# Reading a nanobody's interface with a PTS EIIB domain

The target is a PTS EIIB type-2 domain-containing protein from Bacilli: MNILTVCGMGSGSSLILKMNVDEILEAEGRDAEVEACDIGSVGAHSADLILATRDFKDPLEEYSVDKIFLGNVVDKVAIKKELDKYFEGKGN

The starting nanobody, numbered sequentially along its chain: EVQLVESGGGLVQPGGSLTLSCAASGFTLSSNDMAWYRQAPGKKRELVAGVDSGGMTGYMDSVKGRFTISRDNAKNSVYLQMNSLRAEDTAVYYCAAFIRVGRYRYRKYWGQGTLVTVSS

Modelled complex:
């Protein structure tokens, strides 16, 4: 499964999110490829799931990929909760 | 054998600067994401800064504008330039590598850590 973490141009927050997601997946023994990119590069990637902060909800609406919107990129407890919910029941 | 060796820690006054180095061996640094973490006394280890193989960088909010992560692929090394240091930056700093061990799996490898103490 391919996961894409998305941030604003030049922000670098998608890399912080990617690394936190990688830690969670490693700890849970889950297989996924995680890539970080900025909003301008989303169309160049193939993804099954997009993670971003809520301010990207409108710009990402054009993509029919599953999406999770997070309050911040460093709250691993919240990120884990959303990922666990997605894997258990697949969010829309 | 994967090894990460941190250096450059020490005692520094508030407002001062330090450069941390991480020398990598046993893998090609250019193909891997690298990060610095820190662990303050009595706290959990936290991600401070990251750099991916393409050169994208990211920082925790409390260090943005003060810390700069960089990589030197020719020297197989990663650096953390720390400026405007504060007492709350006191911690053991760890270099980490995210190394692909399968198509969809990464393993995180750690160095031994280098202590940074910010005190008057």
């Amino acid at each position: 499964m391919n996961i894409l973490t998305v941030c604003g141009m030049g922000s670098g927050s998608s890399l912080i999110l990617k690394m936190n997601v990688d830690e969670i997946l490693e700890a849970e023994g889950r297989d996924a490829e995680v890539e970080a990119c900025d909003i301008g590069s989303v169309g160049a990637h193939s993804a099954d799931l997009i993670l971003a902060t809520r301010d990207f909800k409108d710009p990402l609406e054009e993509y029919s990929v599953d999406k999770i919107f997070l309050g911040n990129v460093v709250d691993k407890v919240a990120i884990k909760k959303e990922l666990d919910k997605y894997f258990e029941g697949k969010g829309n | 054998e994967v090894q990460l060796v941190e250096s450059g820690g020490g005692l520094v006054q508030p407002g001062g600067s330090l450069t941390l180095s991480c020398a990598a061996s046993g893998f090609t640094l250019s193909s891997n994401d690298m990060a610095w973490y820190r662990q303050a006394p009595g706290k959990k280890r936290e991600l401070v800064a990251g750099v991916d193989s393409g050169g994208m960088t990211g920082y925790m909010d409390s260090v943005k504008g003060r810390f700069t992560i960089s990589r030197d692929n020719a020297k197989n090394s990663v650096y953390l330039q720390m400026n405007s240091l504060r007492a709350e930056d006191t911690a053991v700093y760890y270099c980490a590598a995210f190394i692909r061990v399968g198509r969809y799996r990464y393993r995180k490898y750690w160095g031994q850590g280098t202590l940074v103490t910010v005190s008057s």

The site follows a target helix, hydrophobic at Leu15, Ile16 and Met19 and charged at Lys18, Asp22, Glu23 and Glu26, then extends onto the loop and strand from Asp31 to Cys37. The binder's CDR2 and framework Leu47 cover the hydrophobic end, CDR1 meets Lys18, and CDR3 spreads over the acidic remainder.

All effects on binding, like the structures themselves, are computed rather than measured. Each mutant is built from and compared with the best design so far, the incumbent.

## CDR2 and the flanks of CDR3

In the Gly58→Thr, Arg100→Lys mutant, the binder's predicted hold on the target is far weaker. Gly58 lies just against target Gly12, Leu15 and Ile16, while Arg100 forms a salt bridge with target Glu33. The mutant has no reliable pose, so crowding by threonine and a poorer salt bridge from lysine are both only possibilities.

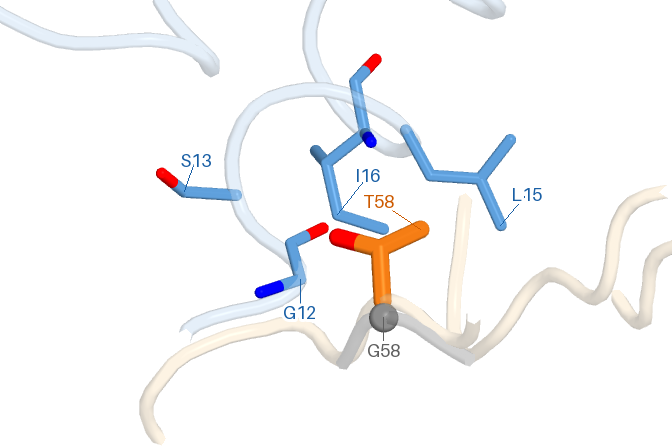
Gly58→Thr overlaid on the incumbent's pose, with the old residue gray, the new one orange, and target Gly12, Leu15 and Ile16 blue. The close-ups each come from a single predicted structure, whose polar contacts are dashed; some don't hold up in repeat predictions, and the text doesn't count them.

With Gly50→Lys and Phe98→Tyr in place, the binder is predicted to underperform the incumbent badly. Gly50 grazes target Leu15, Ile16 and Met19, and Phe98 rests against Met19 and Asp22. No convincing complex emerges. Burying a charge against that hydrophobic patch seems a likelier problem than adding a hydroxyl to the ring.

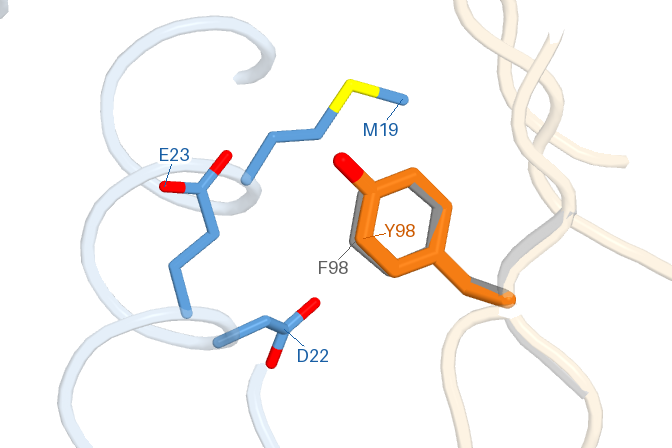
Phe98→Tyr overlaid on the incumbent's pose, beside target Met19, Asp22 and Glu23.

Together, Val51→Met and Gly58→Thr push predicted binding sharply downward. Val51 only brushes target Leu15 and Met19, and the mutant cannot be placed with confidence. Thr58 has now failed with different partners, which suggests there is little room above the start of the target helix.

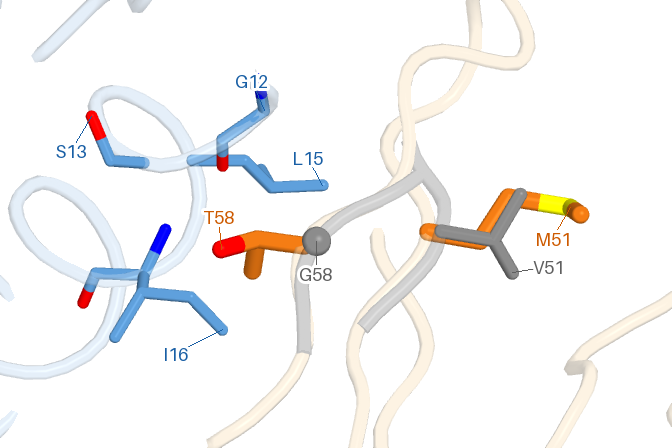
Val51→Met and Gly58→Thr overlaid on the incumbent's pose, with target Gly12, Leu15 and Ile16.

The Gly50→Tyr, Tyr104→Trp mutant is expected to be much less able to bind. Tyr104 lies across target Asp31, Ala32 and Glu33, with a main-chain hydrogen bond to the Ala32 backbone. Without a trustworthy pose neither substitution can be blamed, though a ring at position 50 could well prop the binder off the helix.

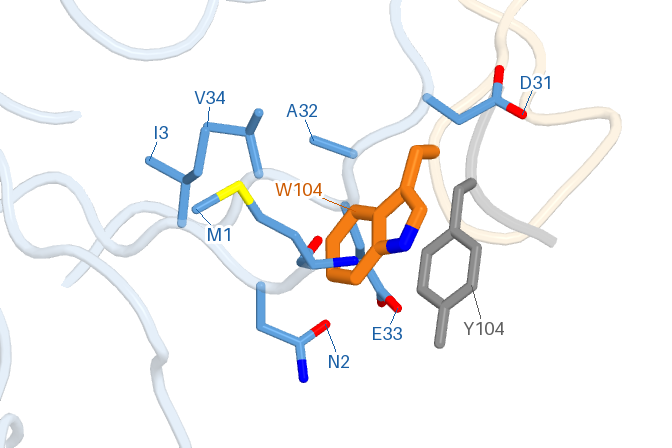
Tyr104→Trp overlaid on the incumbent's pose, near target Met1, Asp31, Ala32 and Glu33.

If Gly58→Lys and Lys108→Arg go ahead, the incumbent is predicted to remain by far the better binder. Lys108 makes a salt bridge with target Glu23, and its backbone hydrogen-bonds to Glu26. The mutant's placement is uncertain, but arginine preserves the charge, so suspicion falls on losing the glycine.

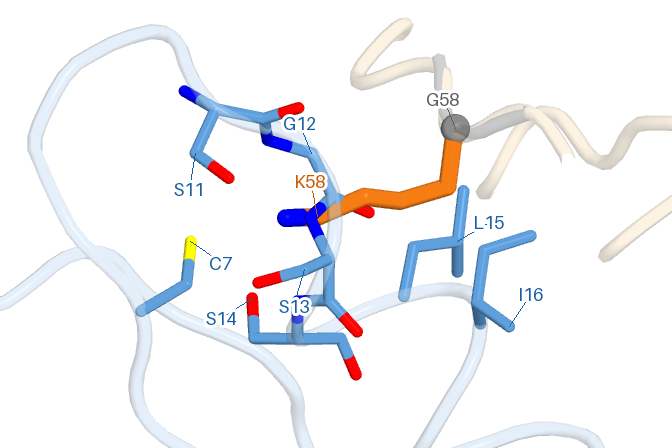
Gly58→Lys overlaid on the incumbent's pose, with target Cys7 and Ser11 through Ile16.

In the Asp52→Asn, Tyr104→Gly mutant, the modelled hold on the target is stronger. Asn52 leans on target Leu15 as the aspartate did, and a neutral amide may suit that nonpolar neighbour better. Gly104 gives up the ring's packing but keeps the backbone bond to target Ala32, and its own backbone now also bonds to Glu33. Either substitution could be responsible, and both pass into the new incumbent.

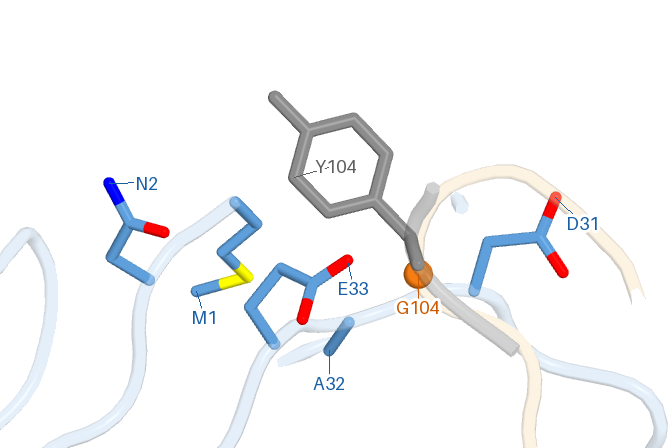
Tyr104→Gly beside target Asp31, Ala32 and Glu33.

## The middle of the helix and the acidic rim

With Tyr59→Gly and Phe98→Leu in place, the binder is predicted to fall short of the incumbent. Position 59 skims target Ile16 either way. Leu98 still meets target Asp22 but loses the ring's contact with Met19. That may be the cost, although removing Tyr59 could also loosen CDR2.

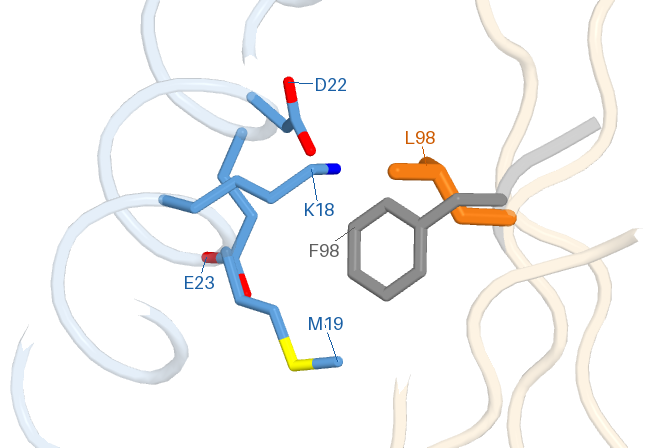
Phe98→Leu with target Lys18, Met19, Asp22 and Glu23.

Ser31→Lys and Arg103→Glu move predicted binding essentially nowhere. Position 31 makes no lasting contact, and position 103 stays at the fringe of target Asp31 and Glu33, perhaps why reversing its charge is tolerated. Elsewhere, binder Met56 gains contact with target Cys37, while binder Arg105 loses its hydrogen bond to the target Gly29 backbone. The incumbent stays.

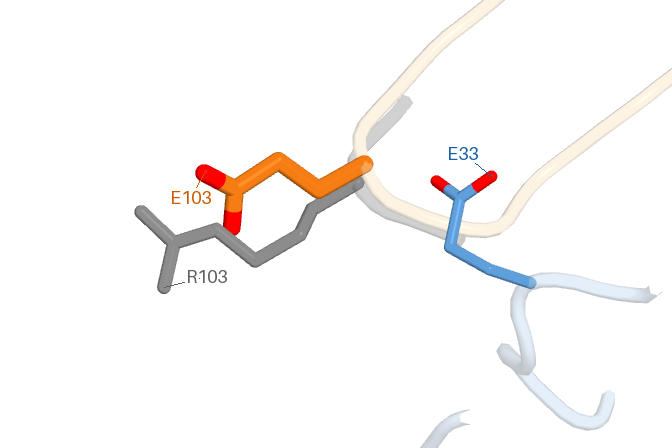
Arg103→Glu near target Glu33.

Asp33→Tyr with Thr57→Met is expected to leave the nanobody far less able to bind. Asp33 forms a salt bridge with target Lys18, despite the like charge of Asp22 nearby, whereas Thr57 merely grazes target Gly12 and Leu15. There is no dependable pose, but trading the salt bridge for a bulky ring is a plausible cause.

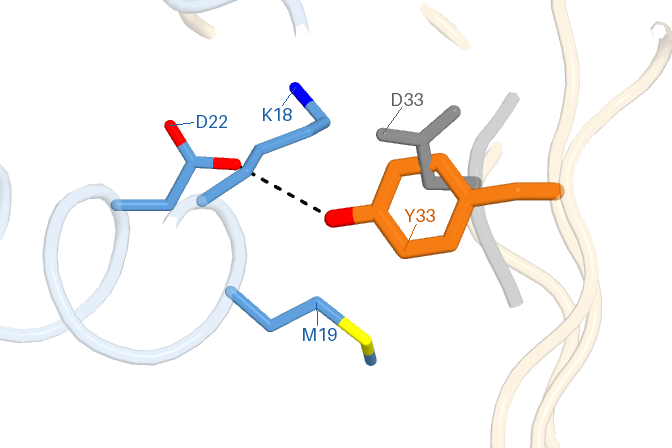
Asp33→Tyr with target Lys18, Met19 and Asp22.

If Gly104→His and Arg107→Thr go ahead, the incumbent is predicted to be roughly matched. His104 keeps the backbone bond to target Ala32 and rests on Asp31 and Ala32, but loses the bond to Glu33, possibly an even exchange. Position 107 remains marginal to target Glu26. Neither substitution is kept.

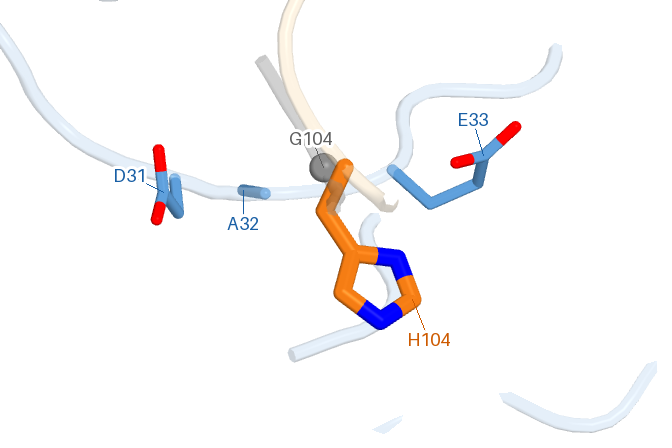
Gly104→His beside target Asp31, Ala32 and Glu33.

In the Asp33→Asn, Met34→Tyr mutant, the computed hold is far weaker. No clear binding mode survives. Asparagine has nearly the shape of aspartate but cannot form the salt bridge to target Lys18, which hints that the charge matters. However, Met34 hardly reaches target Met19 and this position usually faces the nanobody core, so tyrosine might instead disturb the fold.

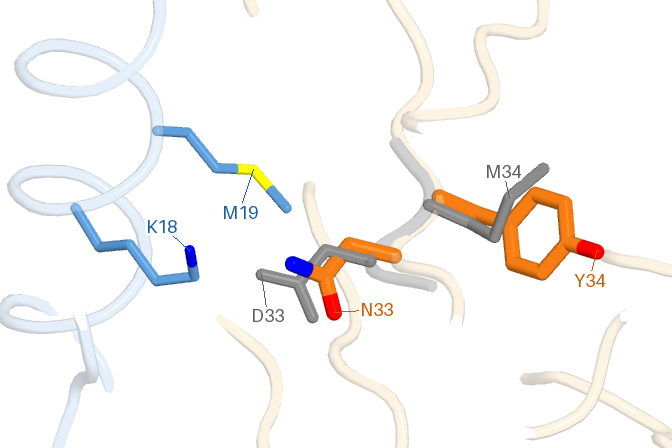
Asp33→Asn and Met34→Tyr with target Lys18 and Met19.

## CDR3 along the target's carboxylates

With Val51→Phe and Lys108→Tyr in place, the modelled binder appears about level with the incumbent, which is retained. Phe51 remains peripheral. Tyr108 gives up the salt bridge to target Glu23 but still lies against it, and a new hydrogen bond to the target Met19 backbone may compensate. Binder Ala35 loses its packing against Met19, and binder Arg105 its bond to Gly29.

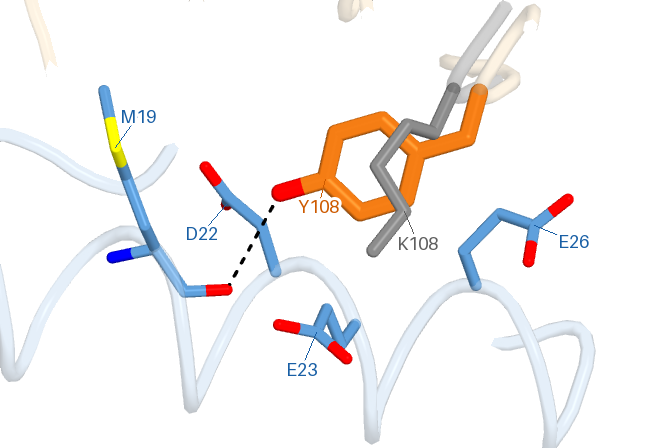
Lys108→Tyr with target Met19, Asp22, Glu23 and Glu26.

Phe98→Tyr and Tyr106→Asn leave predicted binding basically where it is, and are not carried forward. Tyr98 keeps target Met19 but lets go of Asp22. Asn106 loses the hydrogen bond Tyr106 makes to target Glu33, while binder Met56 picks up target Cys37. Since Tyr98 is tolerated here, Lys50 looks more like the culprit in their earlier pairing.

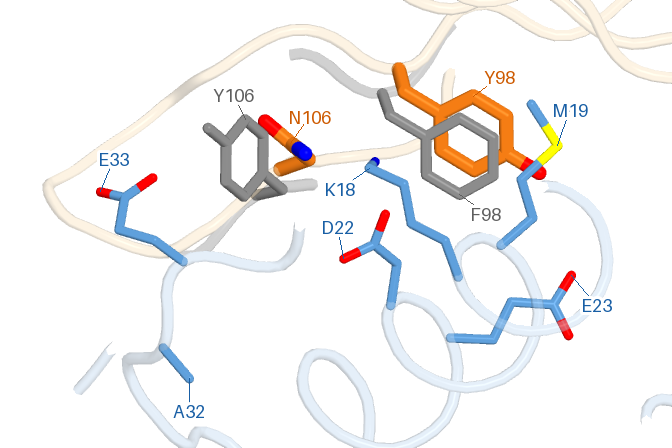
Phe98→Tyr and Tyr106→Asn with target Lys18, Met19, Asp22 and Glu33.

The Arg100→Pro, Arg107→Pro mutant is expected to be less able to bind. Pro100 loses the salt bridge to target Glu33, and the backbone bonds from binder Gly104 to target Ala32 and binder Lys108 to target Glu26 also go. New packing, of Pro107 against Glu26 and binder Arg103 against target Asp31, apparently cannot compensate. The prolines probably reshape CDR3 while removing positive charge that suits this acidic surface.

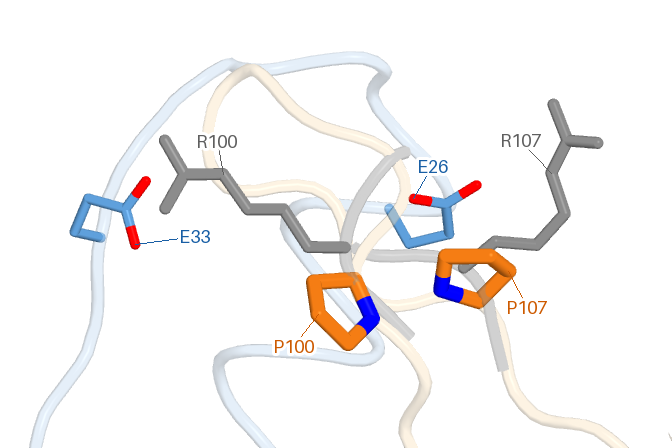
Arg100→Pro and Arg107→Pro with target Glu26 and Glu33.

If Gly104→Tyr and Arg107→Ile go ahead, the incumbent is predicted to stay the better binder. Ile107 only brushes target Glu26, as arginine did. The restored ring covers target Met1, Asp31, Ala32 and Glu33, and binder Met56 gains target Cys37, but binder Tyr106 and Arg105 lose their hydrogen bonds to Glu33 and Gly29. The added packing may come at the expense of better polar contacts.

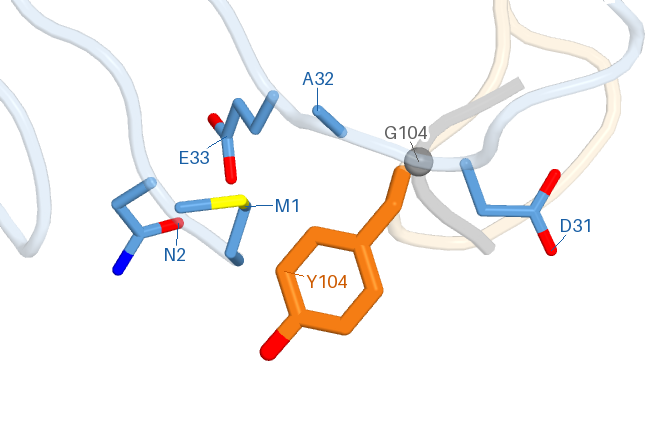
Gly104→Tyr beside target Met1, Asp31, Ala32 and Glu33.

## The helix face from Leu15 to Asp22

In the Met34→Ile, Gly58→Ile mutant, the predicted hold is much weaker. Both original residues make only glancing contact with the helix, and the mutant finds no credible pose. Polar, charged and hydrophobic replacements for Gly58 have all accompanied large losses, pointing to size, though Met34 may contribute here.

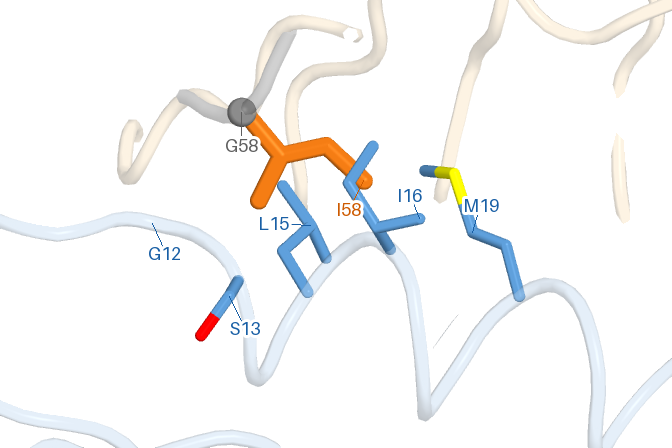
Gly58→Ile overlaid on the incumbent's pose, with target Gly12, Leu15, Ile16 and Met19.

Ser53→Pro and Phe98→His push predicted binding upward. His98 gives up target Met19 but stays against Asp22 and now hydrogen-bonds to it, which a phenyl ring cannot do. Binder Met56 gains target Cys37, and binder Arg105 loses its bond to target Gly29. Pro53, like the serine, has no stable contact but might stiffen CDR2, so histidine cannot take sole credit. Both substitutions join the incumbent.

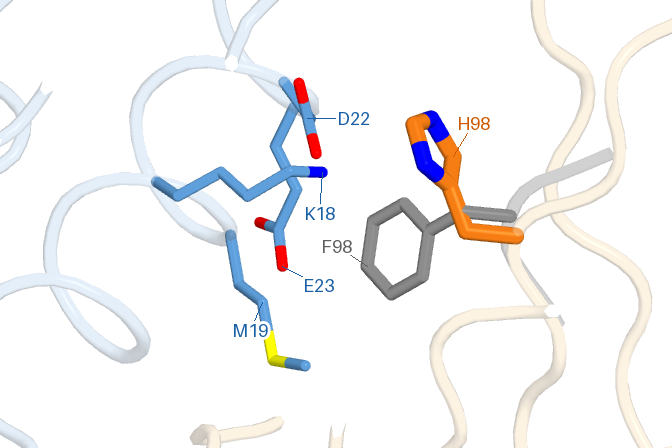
Phe98→His with target Lys18, Met19, Asp22 and Glu23.

With His98→Phe and Gly104→Tyr in place, the binder is predicted to underperform this new incumbent. Phe98 regains target Met19 but forfeits the hydrogen bond to Asp22. Tyr104 again covers target Asp31 through Glu33, while the bonds to Glu33 from its own backbone and from binder Tyr106 disappear. Asn52 and Pro53 are still present, so at least one of His98 and Gly104 matters.

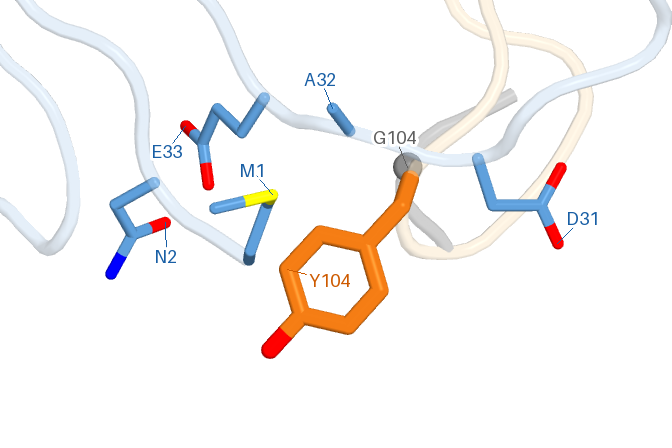
Gly104→Tyr with target Met1, Asn2, Asp31, Ala32 and Glu33.

## The interface as a whole

The best design carries Asp52→Asn, Ser53→Pro, Phe98→His and Tyr104→Gly: EVQLVESGGGLVQPGGSLTLSCAASGFTLSSNDMAWYRQAPGKKRELVAGVNPGGMTGYMDSVKGRFTISRDNAKNSVYLQMNSLRAEDTAVYYCAAHIRVGRGRYRKYWGQGTLVTVSS

It is predicted to bind far better than the starting nanobody, with moderate confidence in the modelled interface.

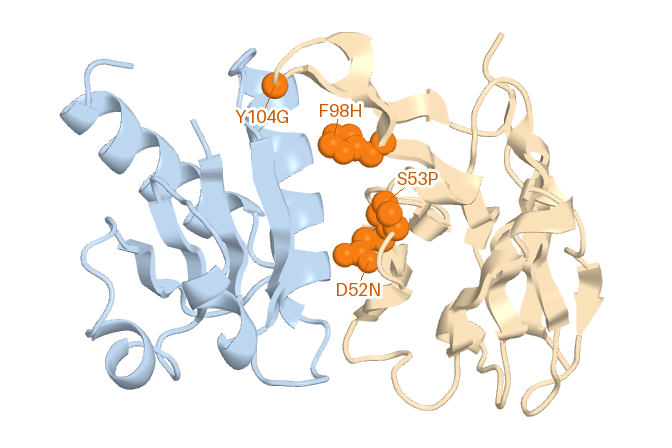
The final complex, with the target pale blue, the binder pale orange and side chains that differ from the start as orange spheres.

Over target Leu15, Ile16 and Met19, the predictions favor a close, uncharged surface, supplied by binder Ala35, Leu47, Asn52 and Met56, with glycine at 50 and 58. Around it they favor polar partners for the target's charges: binder Asp33 for Lys18, His98 for Asp22, Tyr37 and Lys108 for Glu23, and Arg100 and Tyr106 for Glu33. Binder positions 106 and 108 show some latitude, and 104 seems to work mainly through its backbone, with glycine sufficient and histidine tolerated.

Because the substitutions come in pairs, each single-position lesson is an inference. With that caveat, the predictions argue against adding side chains at binder positions 50 and 58, replacing Asp33 or possibly Met34, putting prolines at 100 and 107, or using a large aromatic at 104 that buys packing at the cost of hydrogen bonds.